Designing a nanobody against the copper resistance protein CopC

Target, CopC from Alphaproteobacteria: MNHFLKLLTLVSFGTAVFSQALAHSDIEMTIPDNEAILEEVPETITIHMISKVRLTKVEMQYEDHPIVKIDISEYKKFQKEFTLTIETMGAGIYGIFWRALGQDGHPMNGSFTFTVIE

Starting nanobody (VHH): QVQLVESGGGSVQAGGSLRLSCAASGKISPTYRVGWFRQAPGKEREGVAALRVASGSTYYADSVKGRFTVSLDNAKNTVYLQMNSLKPEDTALYYCAALKWQPGLTGLGAPWEYWGQGTQVTVSA

Predicted starting complex, target first:
Amino acid sequence: MNHFLKLLTLVSFGTAVFSQALAHSDIEMTIPDNEAILEEVPETITIHMISKVRLTKVEMQYEDHPIVKIDISEYKKFQKEFTLTIETMGAGIYGIFWRALGQDGHPMNGSFTFTVIE
Amino acid sequence: QVQLVESGGGSVQAGGSLRLSCAASGKISPTYRVGWFRQAPGKEREGVAALRVASGSTYYADSVKGRFTVSLDNAKNTVYLQMNSLKPEDTALYYCAALKWQPGLTGLGAPWEYWGQGTQVTVSA
Repeated sequence: MNHFLKLLTLVSFGTAVFSQALAHSDIEMTIPDNEAILEEVPETITIHMISKVRLTKVEMQYEDHPIVKIDISEYKKFQKEFTLTIETMGAGIYGIFWRALGQDGHPMNGSFTFTVIE
Repeated sequence: QVQLVESGGGSVQAGGSLRLSCAASGKISPTYRVGWFRQAPGKEREGVAALRVASGSTYYADSVKGRFTVSLDNAKNTVYLQMNSLKPEDTALYYCAALKWQPGLTGLGAPWEYWGQGTQVTVSA
């Protein structure tokens, strides 16, 4: 048992390395800000990356409704800023999920939320 | 960390009413949903009612729809369950619960995160 636990501890240290890999992109600006609380549903969202990326997918979930795709067809180049129109669903919680490729071709993804109260 | 304390349980004859209260330790964030569950002796715990704090929308189990009302008083940080037209089958230990919104969560079957100790409701024939 102690040998197994020691091995698991070493593996656990290995898993922490993934958090370090994201450190250089720890400033990601979105409008609305992640976890913002708003009084009106925004018509658009903005995602501002630290470096140029190419968006490959953006999805939205309002509350427990099915996830829907957001139209990104206007964004085909590597760039830092993306402004996307969303369907307004009223008060509630909105989750945004994005995927992108860096200029070196590595995949990236992330998410943010905002909450609309009335 | 959210702490929940239920009150208002008791004994009542069939056809009567009770109002359960669930006091939260702080402001209930709009990112949460709050709900009521119950467990009768020998049965599994079941969802009774829930409320999404941000939208105010509610869910009810079919067995209580039209008789029970869940509500939230933000000023008092208190969730209520108004129970009308009570029946003997409503006898149970009632729990208040809270869950922060997460992607993919649906209905009353989600793994709810914070729980109160429960308050007993007994409905005699």

The site is a patch of target strands, including Q61, I93, G95 and F97, bordered by loops that carry acidic E35, E63 and D64 and nonpolar I37 and I117. At the start, binder P30 in CDR1 rests on target I117. In CDR2, R52 forms salt bridges with target E63 and D64, while A54 and S55 lie against target G92 and A91. In CDR3, W101 packs against target Q61, E63 and I93, P103 meets target F97, and the G104 backbone hydrogen-bonds to target Q61.

Residues are numbered sequentially along each chain, not by an antibody scheme. All structures and binding outcomes here are computed; none is measured.

Round 1. Due to Y59→D in CDR2, the interaction is predicted to be reinforced. The tyrosine makes no lasting contact with the target, and the aspartate sits near target D64, where like charges would ordinarily repel. The contacts therefore do not explain the gain. This design becomes the running best.

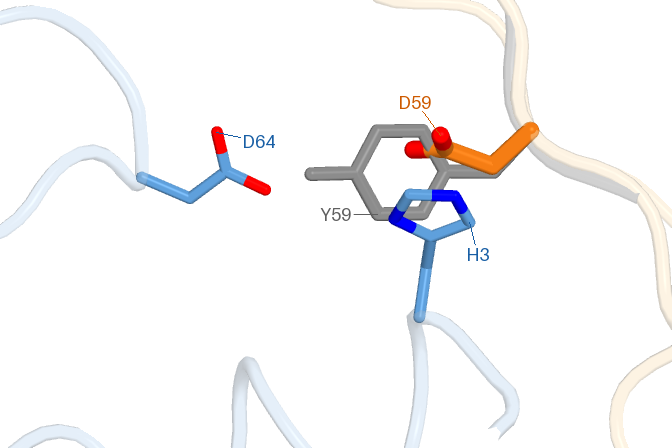
Y59→D near target H3 and D64, with the old binder overlaid on the new pose; in the close-ups, old side chains are gray, new ones orange and target residues blue. Only one of the repeated predictions is pictured each time, with dashes for its possible hydrogen bonds; a bond that most other predictions lack is treated as absent in the text.

Round 2. Should A50→R and A54→S be adopted, the target is expected to be held far more weakly. Binder A50 has no stable contact, while A54 lies against target G92. With both replaced, no reliable pose emerges. Arginine adds bulk and serine adds polarity, but their effects cannot be separated. Neither is kept.

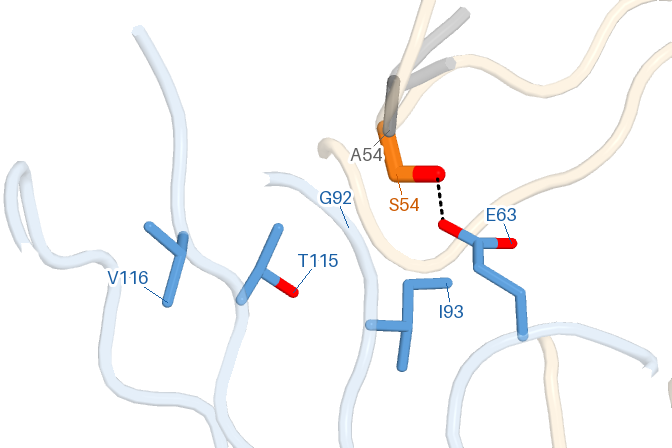
A54→S with target E63, G92, I93, T115 and V116.

Round 3. The predicted effect of R33→L in CDR1, judged against the running best, is a large reduction in binding. The arginine only grazes target D64, yet with leucine the binder has no dependable pose. A positive charge beside this acidic loop may matter more than so light a contact suggests. R33 stays.

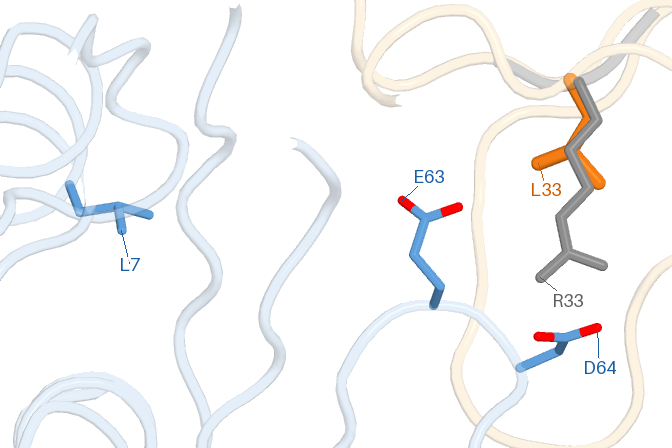
R33→L with target L7, E63 and D64.

Round 4. Computed against the running best, R52→F comes out positive for binding. The arginine packs against target E63 and forms a salt bridge with D64. Phenylalanine gives up the bridge but lies against both residues and reaches target I93, so covering this surface may be worth more than pairing charges.

The pose also shifts. Binder S55 gains a hydrogen bond to target E63, binder K100 a salt bridge with target E35, and binder P103 contact with target G95, while binder W101 loses its hydrogen bond to the E63 backbone. F52 joins D59 in the running best.

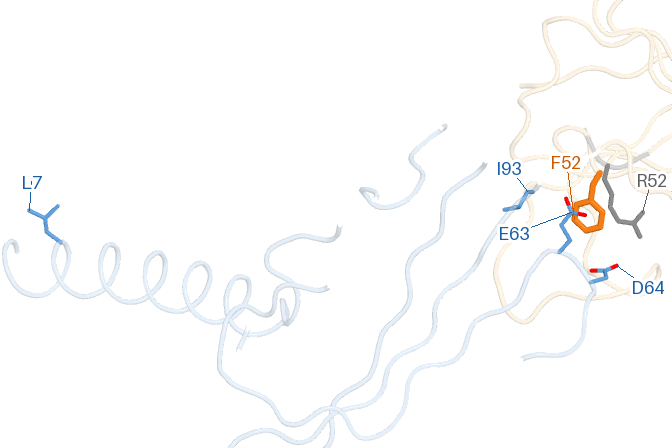
R52→F with target L7, E63, D64 and I93.

Round 5. Due to P30→W and F52→N, the interaction is predicted to be severely undermined. In the running best, P30 sits against target I37 and I117, and F52 covers target E63, D64 and I93. Enlarging one while making the other small and polar leaves no trustworthy pose. This round cannot apportion the loss, and both are dropped.

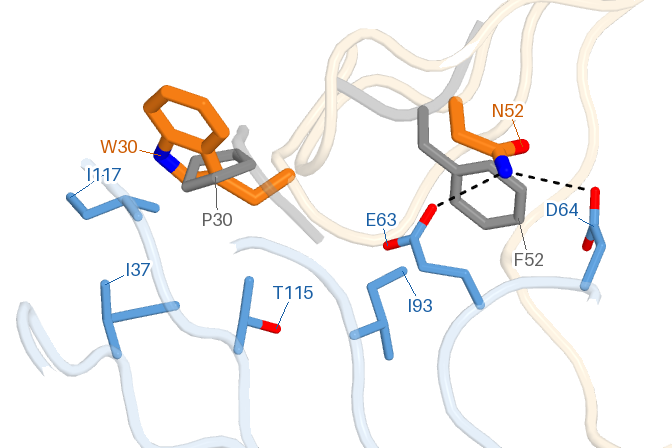
P30→W and F52→N with target I37, E63, D64, I93, T115 and I117.

Round 6. Should R33→K and P103→F be adopted, the target is expected to be held more tightly. Binder R33 by now forms a salt bridge with target D64, and lysine preserves it. At binder 103, proline touches target G95, F97 and T113, whereas phenylalanine spreads over E59, M60, Q61, I67, G95, I96 and F97. Target G95 has no side chain, which plausibly leaves room for a flat ring.

Binder W101 recovers its bond to the target E63 backbone and adds one to D64, and binder D59 no longer sits close to that like charge. The wider packing is an attractive explanation, but the gain belongs to the pair. Both enter the running best.

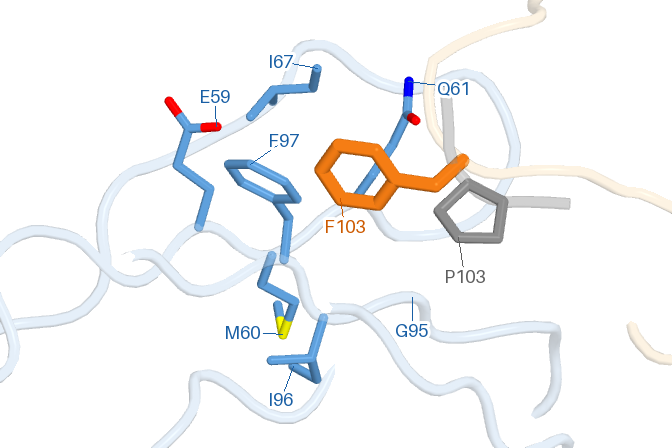
P103→F with target E59, M60, Q61, I67, G95, I96 and F97, the old binder overlaid on the new pose.

Round 7. The predicted effect of T31→S and L105→Y on binding is about neutral. Threonine and serine alike only brush target I93 and T115, and leucine and tyrosine alike only brush target D64. A larger ring seems to add little where it finds no surface to cover. The running best stands.

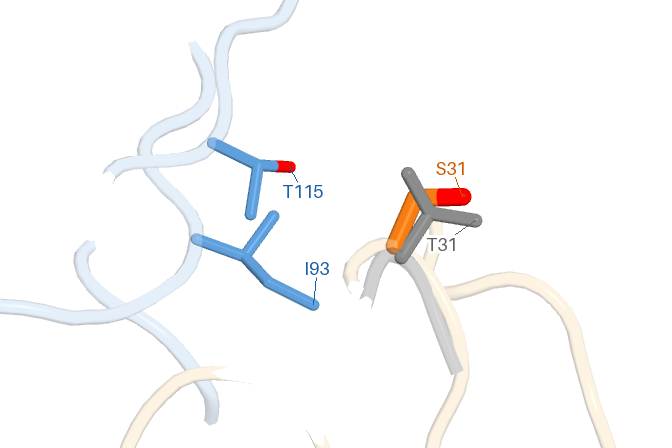
T31→S with target I93 and T115.

Round 8. Computed against the running best, T31→S with G109→D comes out essentially flat for binding. Binder 31 keeps its faint contact with target I93 and T115. Binder 109, in CDR3, has no lasting contact as either residue, so the added charge probably lies clear of the interface. Neither substitution is kept.

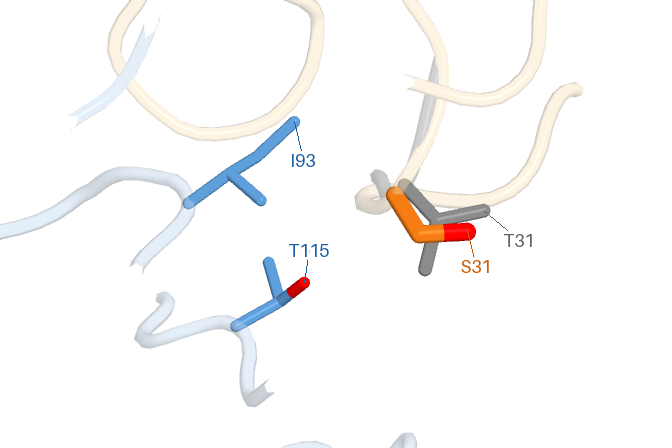
T31→S beside target I93 and T115.

Round 9. Due to T31→F and F103→A, the interaction is predicted to be greatly undermined. The pose shifts, and binder 31 goes from a faint touch to packing against target E35, I37, T113, F114 and T115. Of the broad patch under binder F103, however, alanine retains only target F97. The new packing may fail to repay that loss, or may itself displace the binder. The pair is set aside.

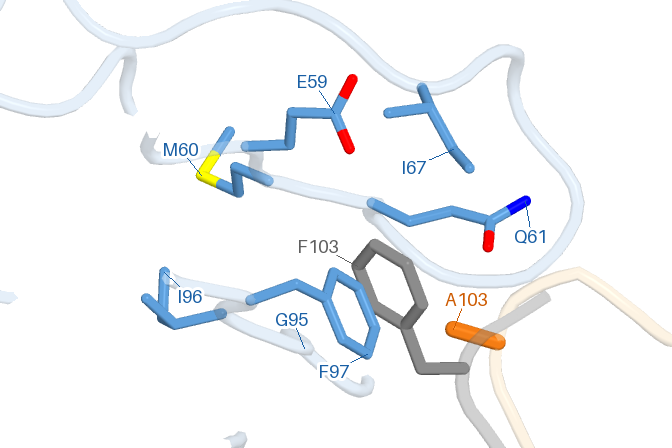
F103→A with target E59, M60, Q61, I67, G95, I96 and F97.

Round 10. Should L99→A and K100→R be adopted, the target is expected to be held much more weakly. Binder 99 has no stable target contact before or after. Arginine keeps the charge of K100 but not its salt bridge with target E35.

In a shifted pose, binder K33 and W101 lose their bonds to target D64, binder F52 leaves target I93, and binder D59 again nears the like-charged D64. A new backbone hydrogen bond from binder L105 to target Q61 does not compensate. Either substitution could be reshaping CDR3, and neither is kept.

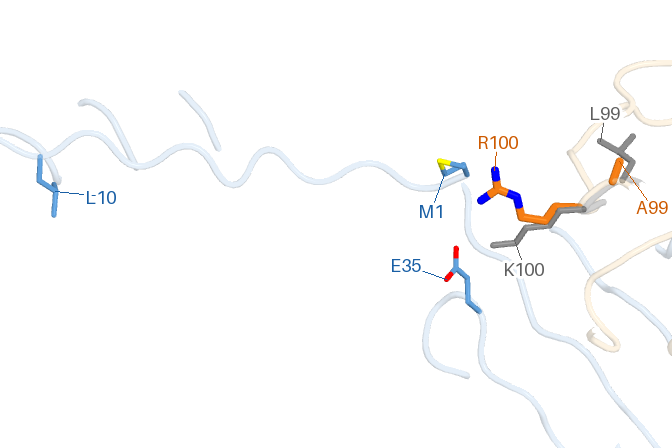
L99→A and K100→R with target M1, L10 and E35.

Round 11. The predicted effect of P111→Y on binding is a reduction. Neither residue makes lasting contact with the target, so the cause is probably indirect: proline may hold CDR3 in shape. Binder L105 gains a backbone bond to target Q61 and contact with D64, but binder W101 loses its bond to D64, and binder F103 slips off target M60 and I96. P111 stays.

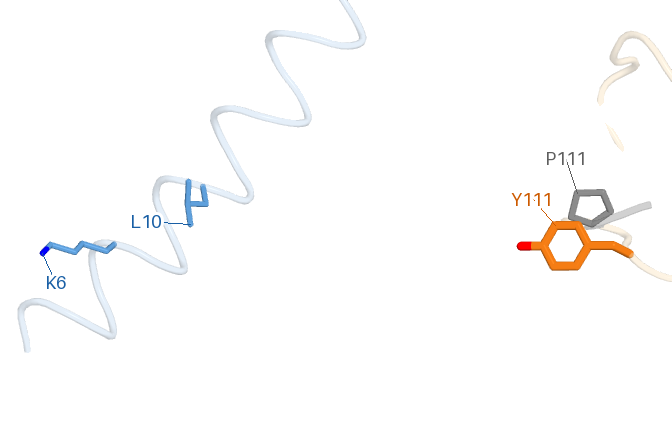
P111→Y with target K6 and L10.

Round 12. Computed against the running best, T31→S alone comes out roughly flat for binding. The light contact with target I93 and T115 persists without threonine's methyl group. This suggests that its partners in rounds 7 and 8 are also close to neutral. T31 is retained.

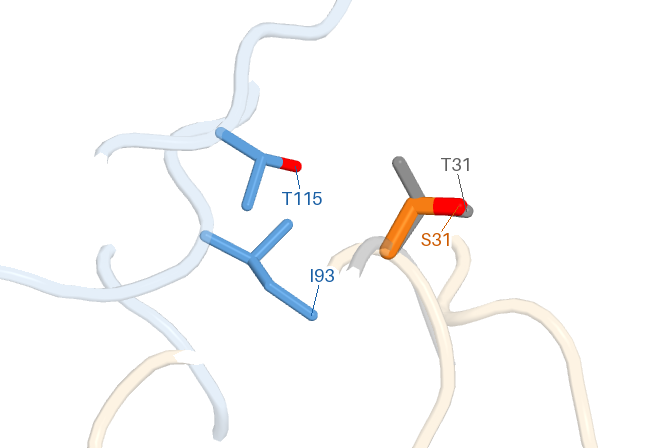
T31→S with target I93 and T115, the old binder overlaid on the new pose.

Round 13. Due to G107→L in CDR3, the interaction is predicted to be badly undermined. The glycine backbone hydrogen-bonds to target D64, whereas leucine merely skims that residue. Binder W101 also loses its bond to D64, and binder F52 and F103 lose target I93 and I96, respectively. Glycine probably permits a turn or a close approach that leucine cannot, and it stays.

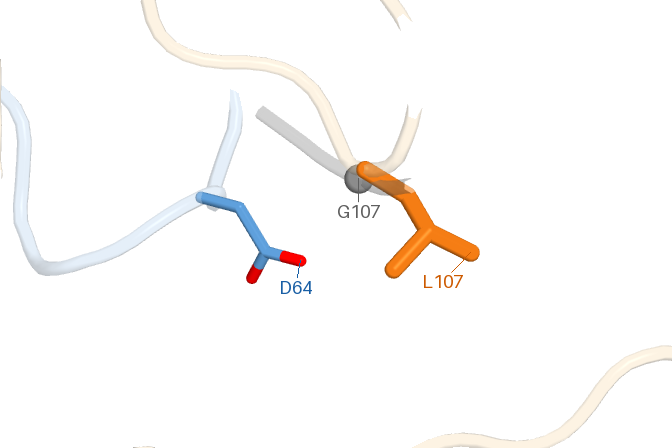
G107→L with target D64, the old binder overlaid on the new pose.

Round 14. Should F103→G be adopted, the target is expected to be held more weakly. The ring's broad contact with the strands dwindles to a graze of target Q61 and F97, and binder W101 loses its bond to the target E63 backbone. This single substitution supports a real contribution from the ring, consistent with rounds 6 and 9. F103 stays.

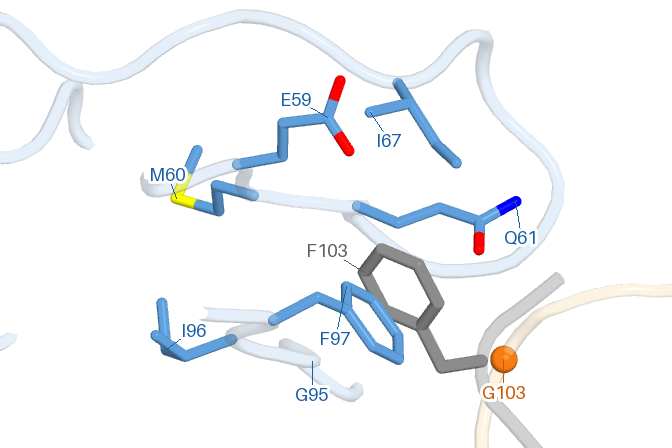
F103→G with target E59, M60, Q61, I67, G95, I96 and F97.

Round 15. The predicted effect of P30→W alone on binding is a large reduction. Proline rests on target I117, and tryptophan reaches I37 as well. Elsewhere, though, binder W101 loses its bond to target D64 and binder F103 loses target I96. Extra bulk at this edge, or the loss of proline's rigidity, may unseat the center of the interface. P30 stays.

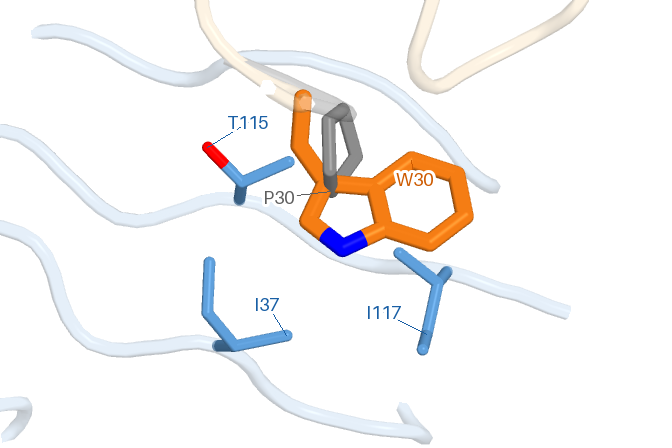
P30→W with target I37, T115 and I117.

Round 16. Computed against the running best, F52→N alone comes out strongly negative for binding. Asparagine packs against target E63 and hydrogen-bonds to it, but gives up the ring's contact with D64 and I93. Binder S55 gains packing on target E63, while binder W101 and G107 both lose their bonds to target D64. A polar contact seems a poor exchange for the ring, and F52 stays. Each substitution from round 5 is thus unfavorable by itself.

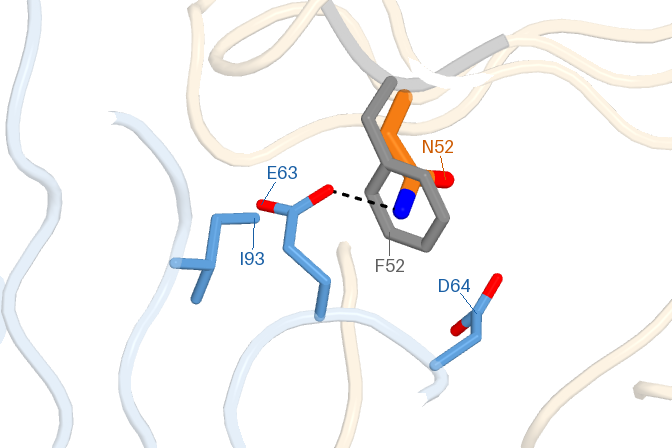
F52→N with target E63, D64 and I93.

Round 17. Due to Y32→F in CDR1, the pose shifts, but the predicted strength of the interaction is largely undisturbed. Both rings make only glancing contact with target I93, so the tyrosine hydroxyl appears dispensable. The running best is unchanged.

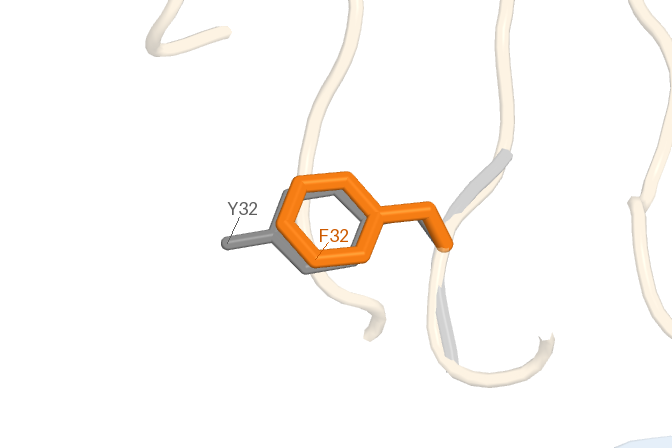
Y32→F, with the old binder overlaid on the new pose and no target residue near enough to draw.

Round 18. Should F52→G be adopted, the target is expected to be held more weakly. Glycine scarcely reaches target E63 and leaves D64 and I93 uncovered. Binder S55 gains packing on target E63, but binder W101 loses its bond to D64. The loss is milder than with asparagine, so size alone cannot explain this position; a poorly placed polar group may cost more than a gap. F52 stays.

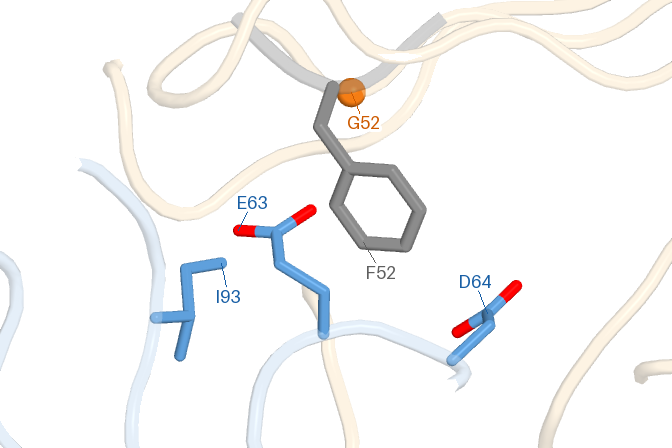
F52→G with target E63, D64 and I93.

The best design overall is the one from round 6, carrying R33→K, R52→F, Y59→D and P103→F. It is predicted to bind far better than the starting nanobody, and its modelled interface is confident.

Final sequence: QVQLVESGGGSVQAGGSLRLSCAASGKISPTYKVGWFRQAPGKEREGVAALFVASGSTDYADSVKGRFTVSLDNAKNTVYLQMNSLKPEDTALYYCAALKWQFGLTGLGAPWEYWGQGTQVTVSA

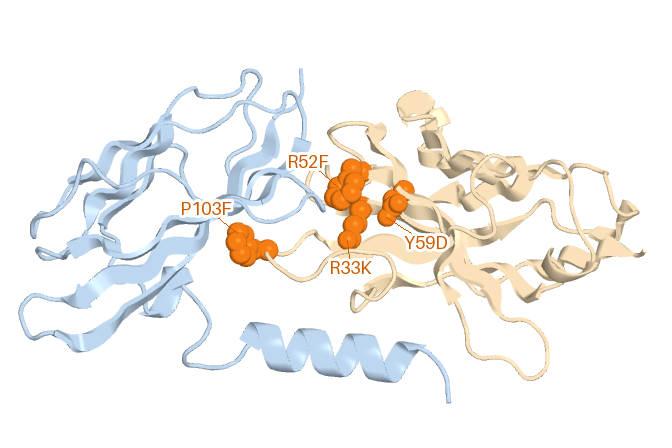
The whole final complex, with the target pale blue, the binder pale orange, and side chains that differ from the start as orange spheres.

The predictions favor aromatic side chains at the center of this interface. Binder F103 covers the target strands around Q61, G95 and F97, and binder F52 spans target E63, D64 and I93, outperforming arginine, asparagine and glycine. Binder W101, never varied, packs against target Q61, E63, I93, Y94, G95 and T113 and hydrogen-bonds to D64 and the E63 backbone.

Around these rings, the predictions favor partners for the target's acidic loops: a positive side chain at binder 33 for D64, lysine at 100 for E35, and serine at 55 for E63. Binder G104 and G107 offer backbone hydrogen bonds to target Q61 and D64. Proline is preferred at binder 30 and 111, as is aspartate over tyrosine at 59, for no evident reason. Binder 31, 32, 105 and 109 tolerate the substitutions in the neutral rounds.

The predictions disfavor removing the rings at binder 52 or 103, replacing the charge at 33 with leucine, and adding bulk at 30, 107 or 111. A new local contact is not enough when it disturbs the network around target D64.